The target was the bacterial molybdopterin synthase sulfur carrier subunit.

Target sequence: MTRILYFGRVAEKLGTEGALELPAEGLTVREIRRRLADQDEVAADALIRSDVRASVDQVIAGEDALARPDQEIAFFSIFSGG

Starting antibody Fv, with its heavy chain (HC) and light chain (LC) each numbered sequentially: VH: QVQLVQSGAEVKKPGSSVKVSCKASGYIFEVSPLHWVRQAPGQGLEWIGYIMPIADHIEYNQKFKDKATITADESTNTAYMELSSLRSEDTAVYYCARYRRRDPYWGQGTLVTVSS VL: DIQMTQSPSTLSASVGDRVTITCSASSSVSWLHWYQQKPGKAPKLLIYTVSKLASGVPARFSGSGSGTEFTLTISSLQPDDFATYYCHQSSPKPWTFGQGTKVEVK

Predicted starting complex, target first:
């Protein structure tokens, strides 16, 4: 299992961490988001939003970016309540 | 080059407060969690909490929830930790750290001495 | 909170010795790391995720273990290795550290 980090409004809904099995060759951010969202309706609502961005090894990552199990993978909101 | 430069040593009286700064450079401040850890003289390490600046997301160790306040200023790439109601037991070196699993970077530490 | 207990607390060794430090967790952890700290300095990462060598760290350092029991090994102690070593677990929160193992000159 690969640890997935959550911040902001994503963390408010899902807690600060999630988990997903990733193949050794990795998956795209798009596919990781989809698989996390498929875990349940709360995850889908939290993750399938235009204001939810991703990072891989603490660099902003687009939907086609590859992420492997040994990298840090995060999803976060960019418009948190303030 | 990654750098975390902390403010200088402080000597404080019990009951007062202190605000320690941590200025970051050489990496993308907004998307990197920045942690605070303390070490009392001759003792081990205690985690205080972190901030994820872009998400305005802060987590605290429950032990420090009423002691520490963590903030960040993205315009100056600077994180802050304010300690309130200081006691002699709060005497420690306080570190900021940009945590990455493979290559965390630690600031030089800030000694806060609380004495009456 | 997960308590991390290191053994031994202090270890006297000579250059060239094989050094082994253990870390016990009060419950199972997967995200276990090892740090080196010298007086007046911030901790330095040696091993991340149980067994992976951090960049720039000499190959004489290695880590192993799983579940609740973990080991840091220095295969042939060098003068630069006299320091205090800490284990660290990074999930779940709060982060917790072992109490440290001081490796000193025999």
């Amino acid at each position: 299992m690969t640890r997935i980090l959550y911040f902001g409004r994503v963390a408010e809904k899902l807690g600060t961490e999630g988990a997903l099995e990733l193949p050794a060759e990795g998956l795209t951010v798009r596919e990781i988001r989809r698989r996390l969202a498929d875990q349940d309706e709360v995850a889908a609502d939290a993750l399938i939003r235009s204001d939810v961005r991703a990072s891989v090894d603490q660099v902003i990552a687009g939907e086609d970016a590859l992420a492997r199990p040994d990298q840090e993978i995060a999803f976060f909101s960019i418009f948190s309540g303030g | 080059q990654v750098q975390l430069v902390q403010s200088g040593a402080e000597v404080k009286k019990p009951g007062s407060s202190v605000k320690v700064s941590c200025k970051a450079s050489g990496y993308i401040f907004e998307v990197s969690p920045l942690h605070w850890v303390r070490q009392a003289p001759g003792q081990g390490l205690e985690w205080i909490g972190y901030i994820m600046p872009i998400a305005d997301h802060i987590e605290y160790n429950q032990k420090f929830k009423d002691k520490a306040t963590i903030t960040a200023d993205e315009s100056t790439n600077t994180a802050y930790m304010e300690l309130s109601s200081l006691r002699s037991e709060d005497t420690a070196v306080y570190y900021c750290a940009r945590y990455r699993r493979r290559d965390p970077y630690w600031g030089q530490g800030t000694l806060v001495t609380v004495s009456s | 909170d997960i308590q991390m207990t290191q053994s031994p607390s202090t270890l006297s060794a000579s250059v060239g010795d094989r050094v082994t430090i253990t870390c016990s967790a009060s419950s199972s952890v997967s995200w276990l790391h090892w740090y080196q700290q010298k007086p007046g300095k911030a901790p330095k990462l040696l091993i991340y995720t149980v067994s992976k060598l951090a960049s720039g760290v000499p190959a004489r350092f290695s880590g192993s273990g799983s579940g609740t029991e973990f080991t840091l090994t220095i295969s042939s102690l060098q003068p630069d290795d006299f320091a205090t070593y800490y284990c660290h677990q990074s999930s779940p929160k709060p982060w917790t550290f072992g109490q440290g193992t001081k490796v000193e000159v025999k």

All structures and effects on binding were computed rather than measured, and reflect a prediction model's assessment of the interface.

## Mutant 1: HC M52S + LC S90N

With HC M52S + LC S90N, predicted binding fell far below that of the starting design, the first baseline. M52 in CDR-H2 had rested against target F7 and F76, while the backbone of S90 in CDR-L3 hydrogen-bonded to target R3. The mutant could not be placed reliably on the target. Losing methionine's hydrophobic bulk was a plausible cause, but the two edits were not separated.

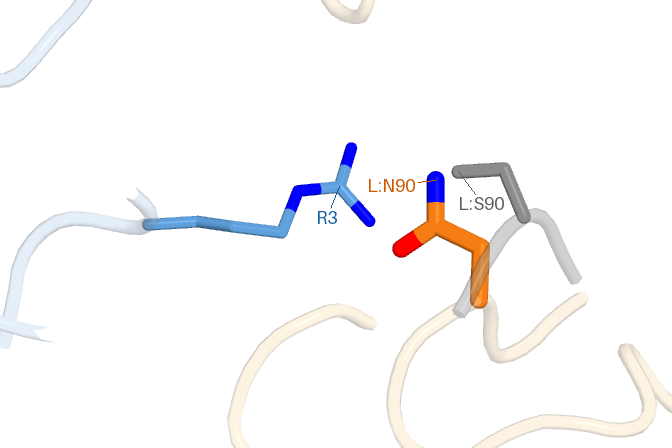
LC S90N beside target R3, with the old side chain in gray, the new one in orange and the target in blue. Each close-up shows one of several predicted models, with close polar atoms joined by dashes; the description keeps to bonds found in a majority of the models.

## Mutant 2: HC R101H

Predicted affinity improved after HC R101H, which became the baseline. In CDR-H3, arginine had hydrogen-bonded to the backbones of target D70 and Q71 and touched target E72. Histidine kept the D70 and E72 contacts, and neighbouring HC R100 gained a hydrogen bond to the target D57 backbone. A shorter side chain may have let this arginine-rich loop settle more comfortably.

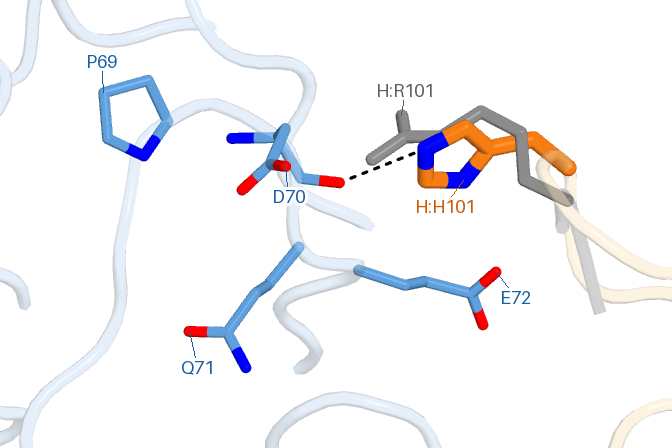
HC R101H with target P69, D70, Q71 and E72.

## Mutant 3: HC H57Y

HC H57Y was a large setback for predicted binding. This CDR-H2 histidine had lain against target F7 and G8 and hydrogen-bonded to the G8 backbone. The mutant had no dependable pose, but tyrosine presumably could not reproduce the fit and bonding geometry of the smaller imidazole ring.

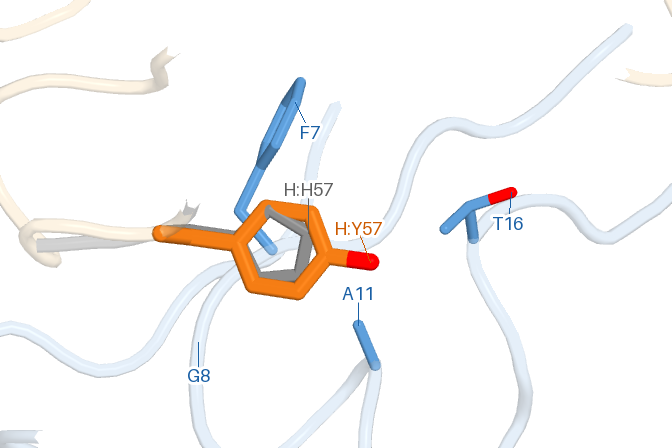
HC H57Y laid onto the earlier design's pose, with target F7, G8, A11 and T16.

## Mutant 4: HC P53A + HC R100M

Computed affinity following HC P53A + HC R100M was higher, and both edits entered the baseline. Position 53 in CDR-H2 made no lasting target contact as either residue. In CDR-H3, methionine gave up arginine's hydrogen bond to the target D57 backbone and lay along target D57 and Q58. HC R102 exchanged a salt bridge with target D70 for a hydrogen bond to its backbone, while HC P33 and E59 lost contact with target Q58 and T16, respectively. These changes did not clearly explain the gain, and neither edit could be credited alone.

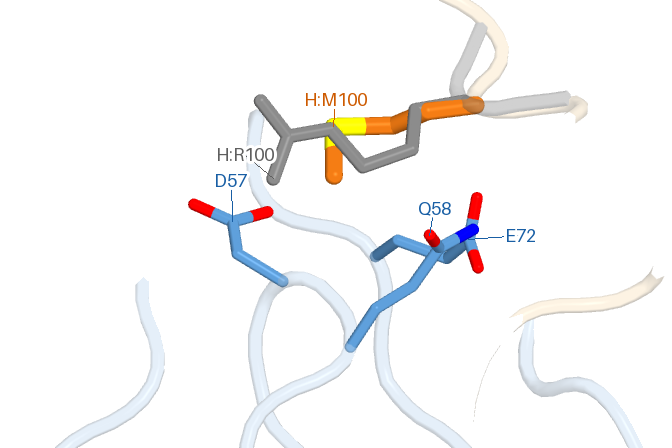
HC R100M with target D57, Q58 and E72.

## Mutant 5: HC V31M

Per the model, binding moved downward after HC V31M. The CDR-H1 valine had nestled against target Q58 and I60. Methionine reached target V59, I60 and F76 but left Q58, while HC S32 lost close contact with Q58 and HC M52 with F76. The new hydrophobic contacts apparently did not repay the disturbed fit.

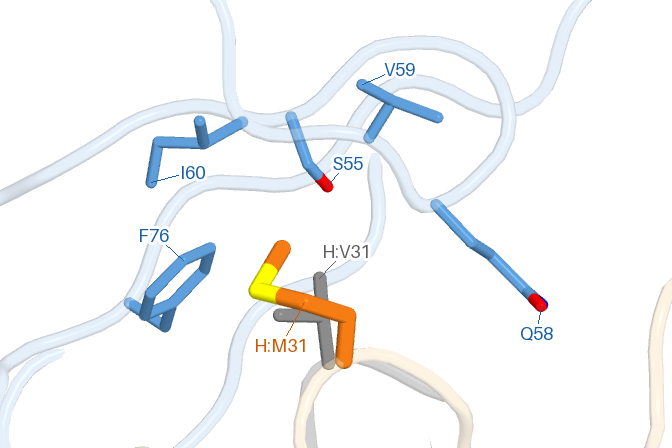
HC V31M with target S55, Q58, V59, I60 and F76.

## Mutant 6: HC A55Y

Predicted affinity was sharply reduced by HC A55Y. The methyl group of this CDR-H2 alanine had sat against target F7, and the model found no convincing arrangement with tyrosine in its place. The site probably lacked room for a large side chain.

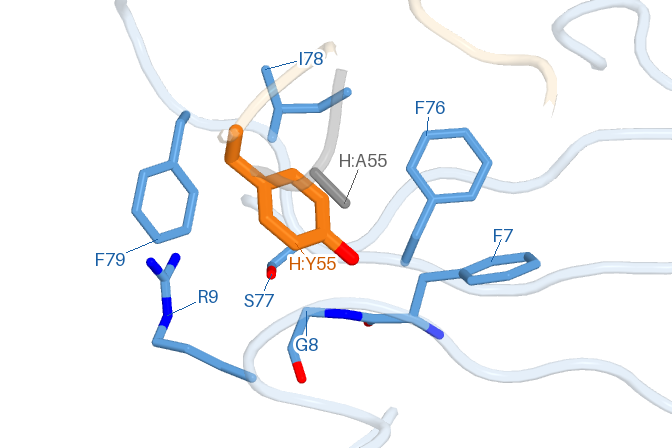
HC A55Y laid onto the earlier design's pose, with target F7, G8, R9 and F76 to F79.

## Mutant 7: LC S90D

LC S90D was a large improvement in predicted binding and was carried forward. Serine had hydrogen-bonded to target R3, whereas aspartate formed a salt bridge with it. The carboxylate also lay near the like-charged target E17, but pairing with arginine appeared to outweigh that repulsion.

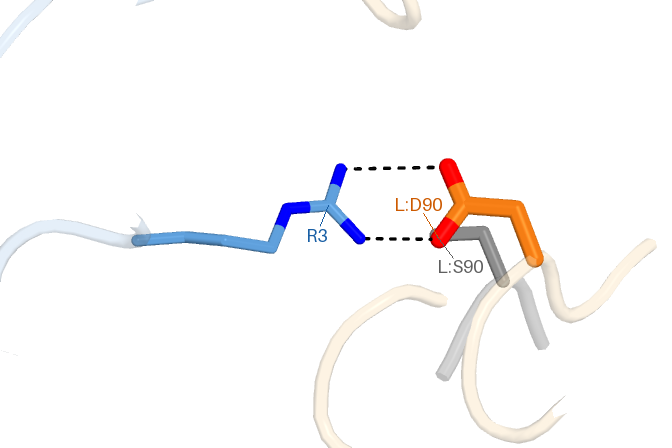
LC S90D with target R3.

## Mutant 8: LC K93L

Computed affinity following LC K93L was essentially unchanged, and the baseline stood. Although this CDR-L3 lysine had formed a salt bridge with target E17 in the starting design, it now only grazed that residue. Leucine merely brushed target T16, suggesting that the position had become peripheral.

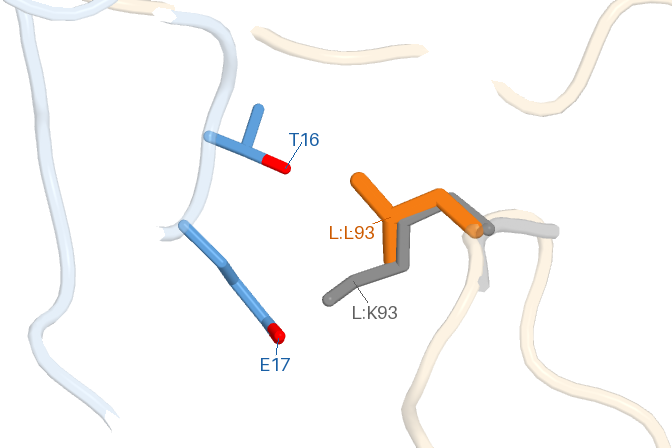
LC K93L with target T16 and E17.

## Mutant 9: HC A55K + HC Y99H

In the model, HC A55K + HC Y99H moved binding far downward. Lysine abandoned alanine's contact with target F7 and extended to target F79 and S80. Position 99 in CDR-H3 kept its main-chain hydrogen bond to target Q58. HC H101 gained hydrogen bonds to target E72, and HC V31 shifted from target Q58 to F76. Given the tyrosine result, bulk at position 55 was the likelier cause, although Y99H could have contributed.

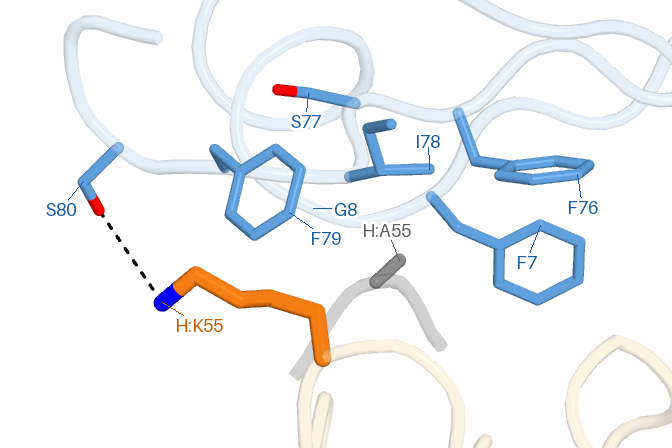
HC A55K with target F7, G8 and F76 to S80.

## Mutant 10: HC S32T + HC M100R

Predicted affinity dropped steeply after HC S32T + HC M100R. In CDR-H1, threonine still touched target Q58 but lacked serine's hydrogen bond to it. The restored arginine regained its bond to the target D57 backbone and lost the contact methionine had made with target E72. Both edits altered the surroundings of Q58, and either could have been responsible.

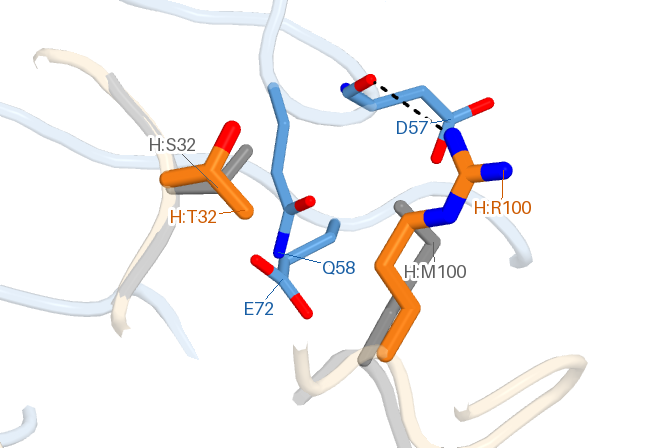
HC S32T + HC M100R with target D57, Q58 and E72.

## Mutant 11: HC H57R

Introduced into the baseline, HC H57R was a severe setback for modelled binding. Arginine only skimmed target G8 and E12, losing histidine's contact with target F7 and its bond to the G8 backbone. A new hydrogen bond between LC W31 and target E17 did not compensate. As with tyrosine, the ability to donate a hydrogen bond seemed insufficient without histidine's shape.

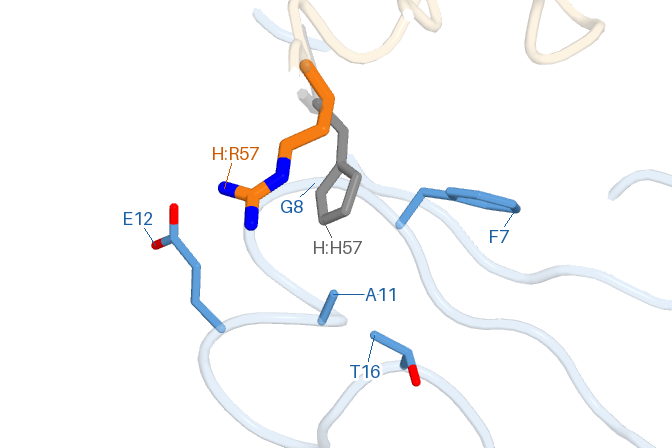
HC H57R with target F7, G8, A11, E12 and T16.

## Mutant 12: HC V31Y + HC R102S

Affinity following HC V31Y + HC R102S was predicted to be lower. Tyrosine retained valine's contact with target I60 but not Q58, and HC I28 parted from target V59. In CDR-H3, serine gave up arginine's salt bridge with target D57 and found no stable partner. Either the poorer fit or the lost charge pair could have accounted for the decline.

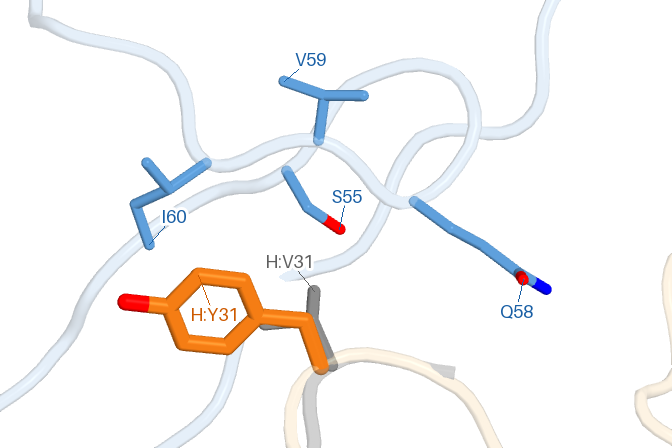
HC V31Y with target S55, Q58, V59 and I60.

## Mutant 13: HC A55M + LC W31Y

Modelled binding fell far below the baseline with HC A55M + LC W31Y. Methionine spread beyond target F7 to G8, F76 and S77, while HC H57 lost its hold on F7 and G8, including the hydrogen bond. In CDR-L1, tyrosine kept tryptophan's contact with target R3 and added target E17. Although the edits were not separated, displacement of H57 again suggested that position 55 needed to stay small.

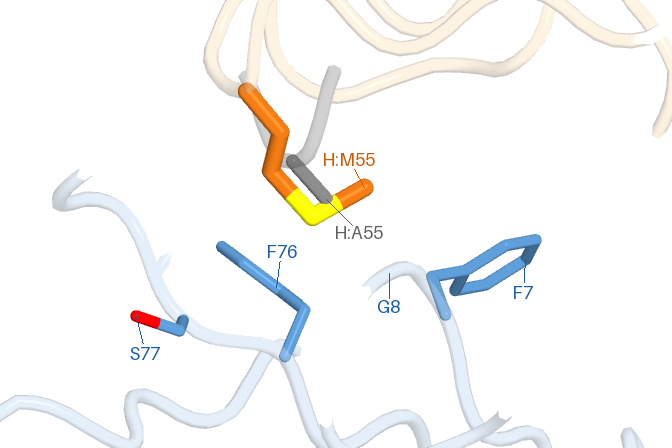
HC A55M with target F7, G8, F76 and S77.

## Mutant 14: HC V31A + HC Y99F

Predicted affinity was reduced after HC V31A + HC Y99F. Alanine touched target I60 but no longer Q58, whereas phenylalanine preserved the main-chain bond to Q58. HC H101 gained contacts with target D70 to E72, but HC I28 and M100 lost target V59 and E72, respectively. Shrinking position 31 may thus have spoiled the fit as enlarging it had, though an effect of the missing tyrosine hydroxyl could not be excluded.

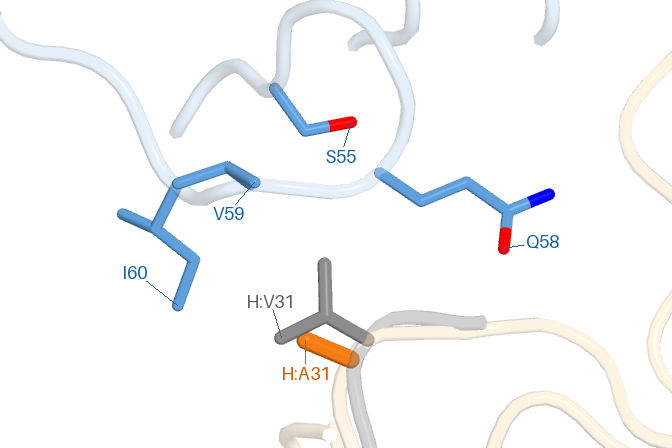
HC V31A with target S55, Q58, V59 and I60.

## Mutant 15: HC I28S

HC I28S was about neutral for predicted binding and was not retained. The CDR-H1 isoleucine had leaned on target V59, while serine made only glancing contact with target Q58. The hydrophobic contact with V59 therefore seemed dispensable.

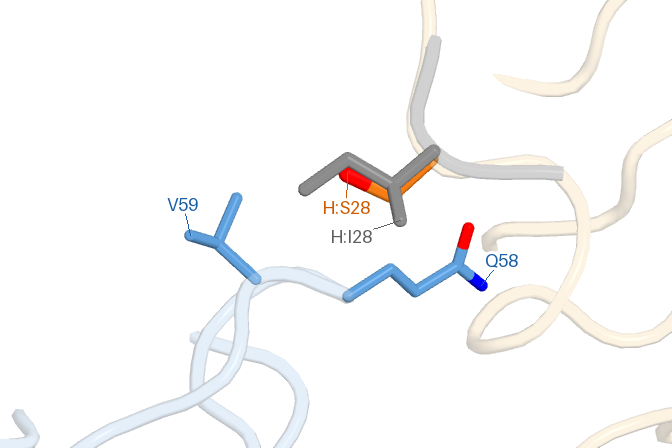
HC I28S with target Q58 and V59.

## Mutant 16: HC V31P + LC S91P

Computed affinity following HC V31P + LC S91P came out lower. Like the other replacements for V31, proline kept target I60 and lost Q58, although HC P33 now touched Q58. In CDR-L3, proline traded serine's hydrogen bond to target E17 for simple contact with target R3 and E17, and LC K93 came near the like-charged R3. Either proline, with its constrained backbone, could have been at fault.

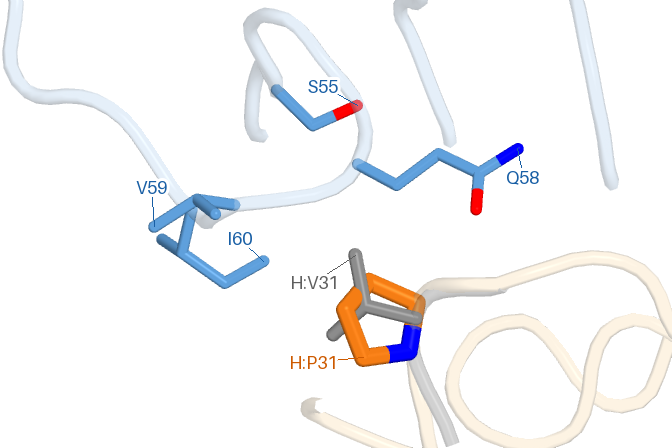
HC V31P with target S55, Q58, V59 and I60.

## Mutant 17: HC H57L + LC S91N

Per the model, binding declined sharply after HC H57L + LC S91N. Leucine stayed against target F7 but could not hydrogen-bond to target G8, and HC A55 lost F7. Asparagine kept serine's bond to target E17 and added one to target T16, while LC W31 bonded to E17 and HC H101 reached target R3. The earlier single edits at position 57 made loss of histidine the more probable cause.

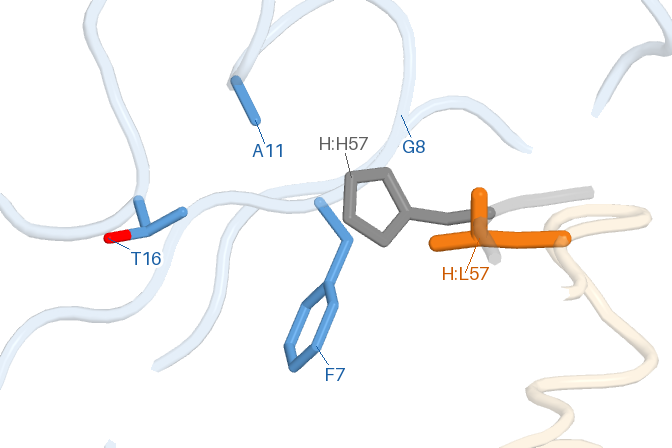
HC H57L with target F7, G8, A11 and T16.

## Mutant 18: HC P33V

Predicted affinity was roughly unchanged after HC P33V, leaving the baseline in place. This CDR-H1 valine kept proline's contact with target F7 and also engaged target Q58, partly through a main-chain hydrogen bond. Meanwhile, HC S32 lost Q58 and HC I28 lost target V59. One bond to Q58 appeared to have replaced another.

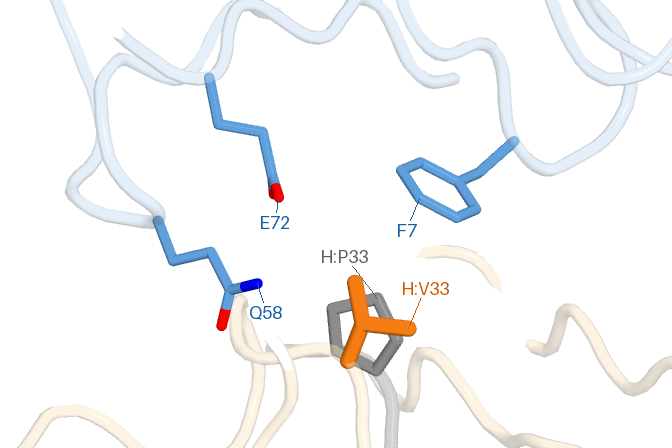
HC P33V with target F7, Q58 and E72.

## The final design

The best design was mutant 7, carrying HC P53A + HC R100M + HC R101H + LC S90D. Its interface was modelled with confidence, and its predicted binding was far better than that of the starting design.

Final sequence: VH: QVQLVQSGAEVKKPGSSVKVSCKASGYIFEVSPLHWVRQAPGQGLEWIGYIMAIADHIEYNQKFKDKATITADESTNTAYMELSSLRSEDTAVYYCARYMHRDPYWGQGTLVTVSS VL: DIQMTQSPSTLSASVGDRVTITCSASSSVSWLHWYQQKPGKAPKLLIYTVSKLASGVPARFSGSGSGTEFTLTISSLQPDDFATYYCHQDSPKPWTFGQGTKVEVK

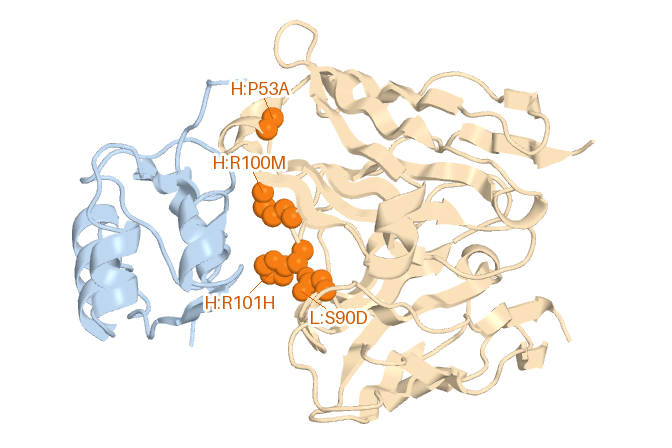
The final complex, with the target in pale blue, the binder in pale orange and side chains that differ from the start as orange spheres.

At target F7, G8 and F76, the predictions favored a close-fitting CDR-H2, with Y50 and M52 against the aromatic surface, I54 extending to target I78, a small alanine at 55 and histidine at 57 bonded to the G8 backbone. Around target D57, Q58 and I60, they favored a compact, branched valine at HC 31, hydrogen bonds to Q58 from HC S32 and the HC Y99 backbone, and HC M100 alongside. HC R102 supplied a salt bridge to D57, though its contribution was never isolated. Histidine was preferred to arginine at HC 101, despite having no steady contact in the final model.

At target R3, the clearest preference was for an acidic residue at LC 90, flanked by LC W31 against R3 and LC S91 bonded to target E17. HC 28, HC 33 and LC 93 each tolerated the substitution tried. The predictions argued against enlarging HC A55 or replacing HC H57 or HC V31, even where doing so created new contacts.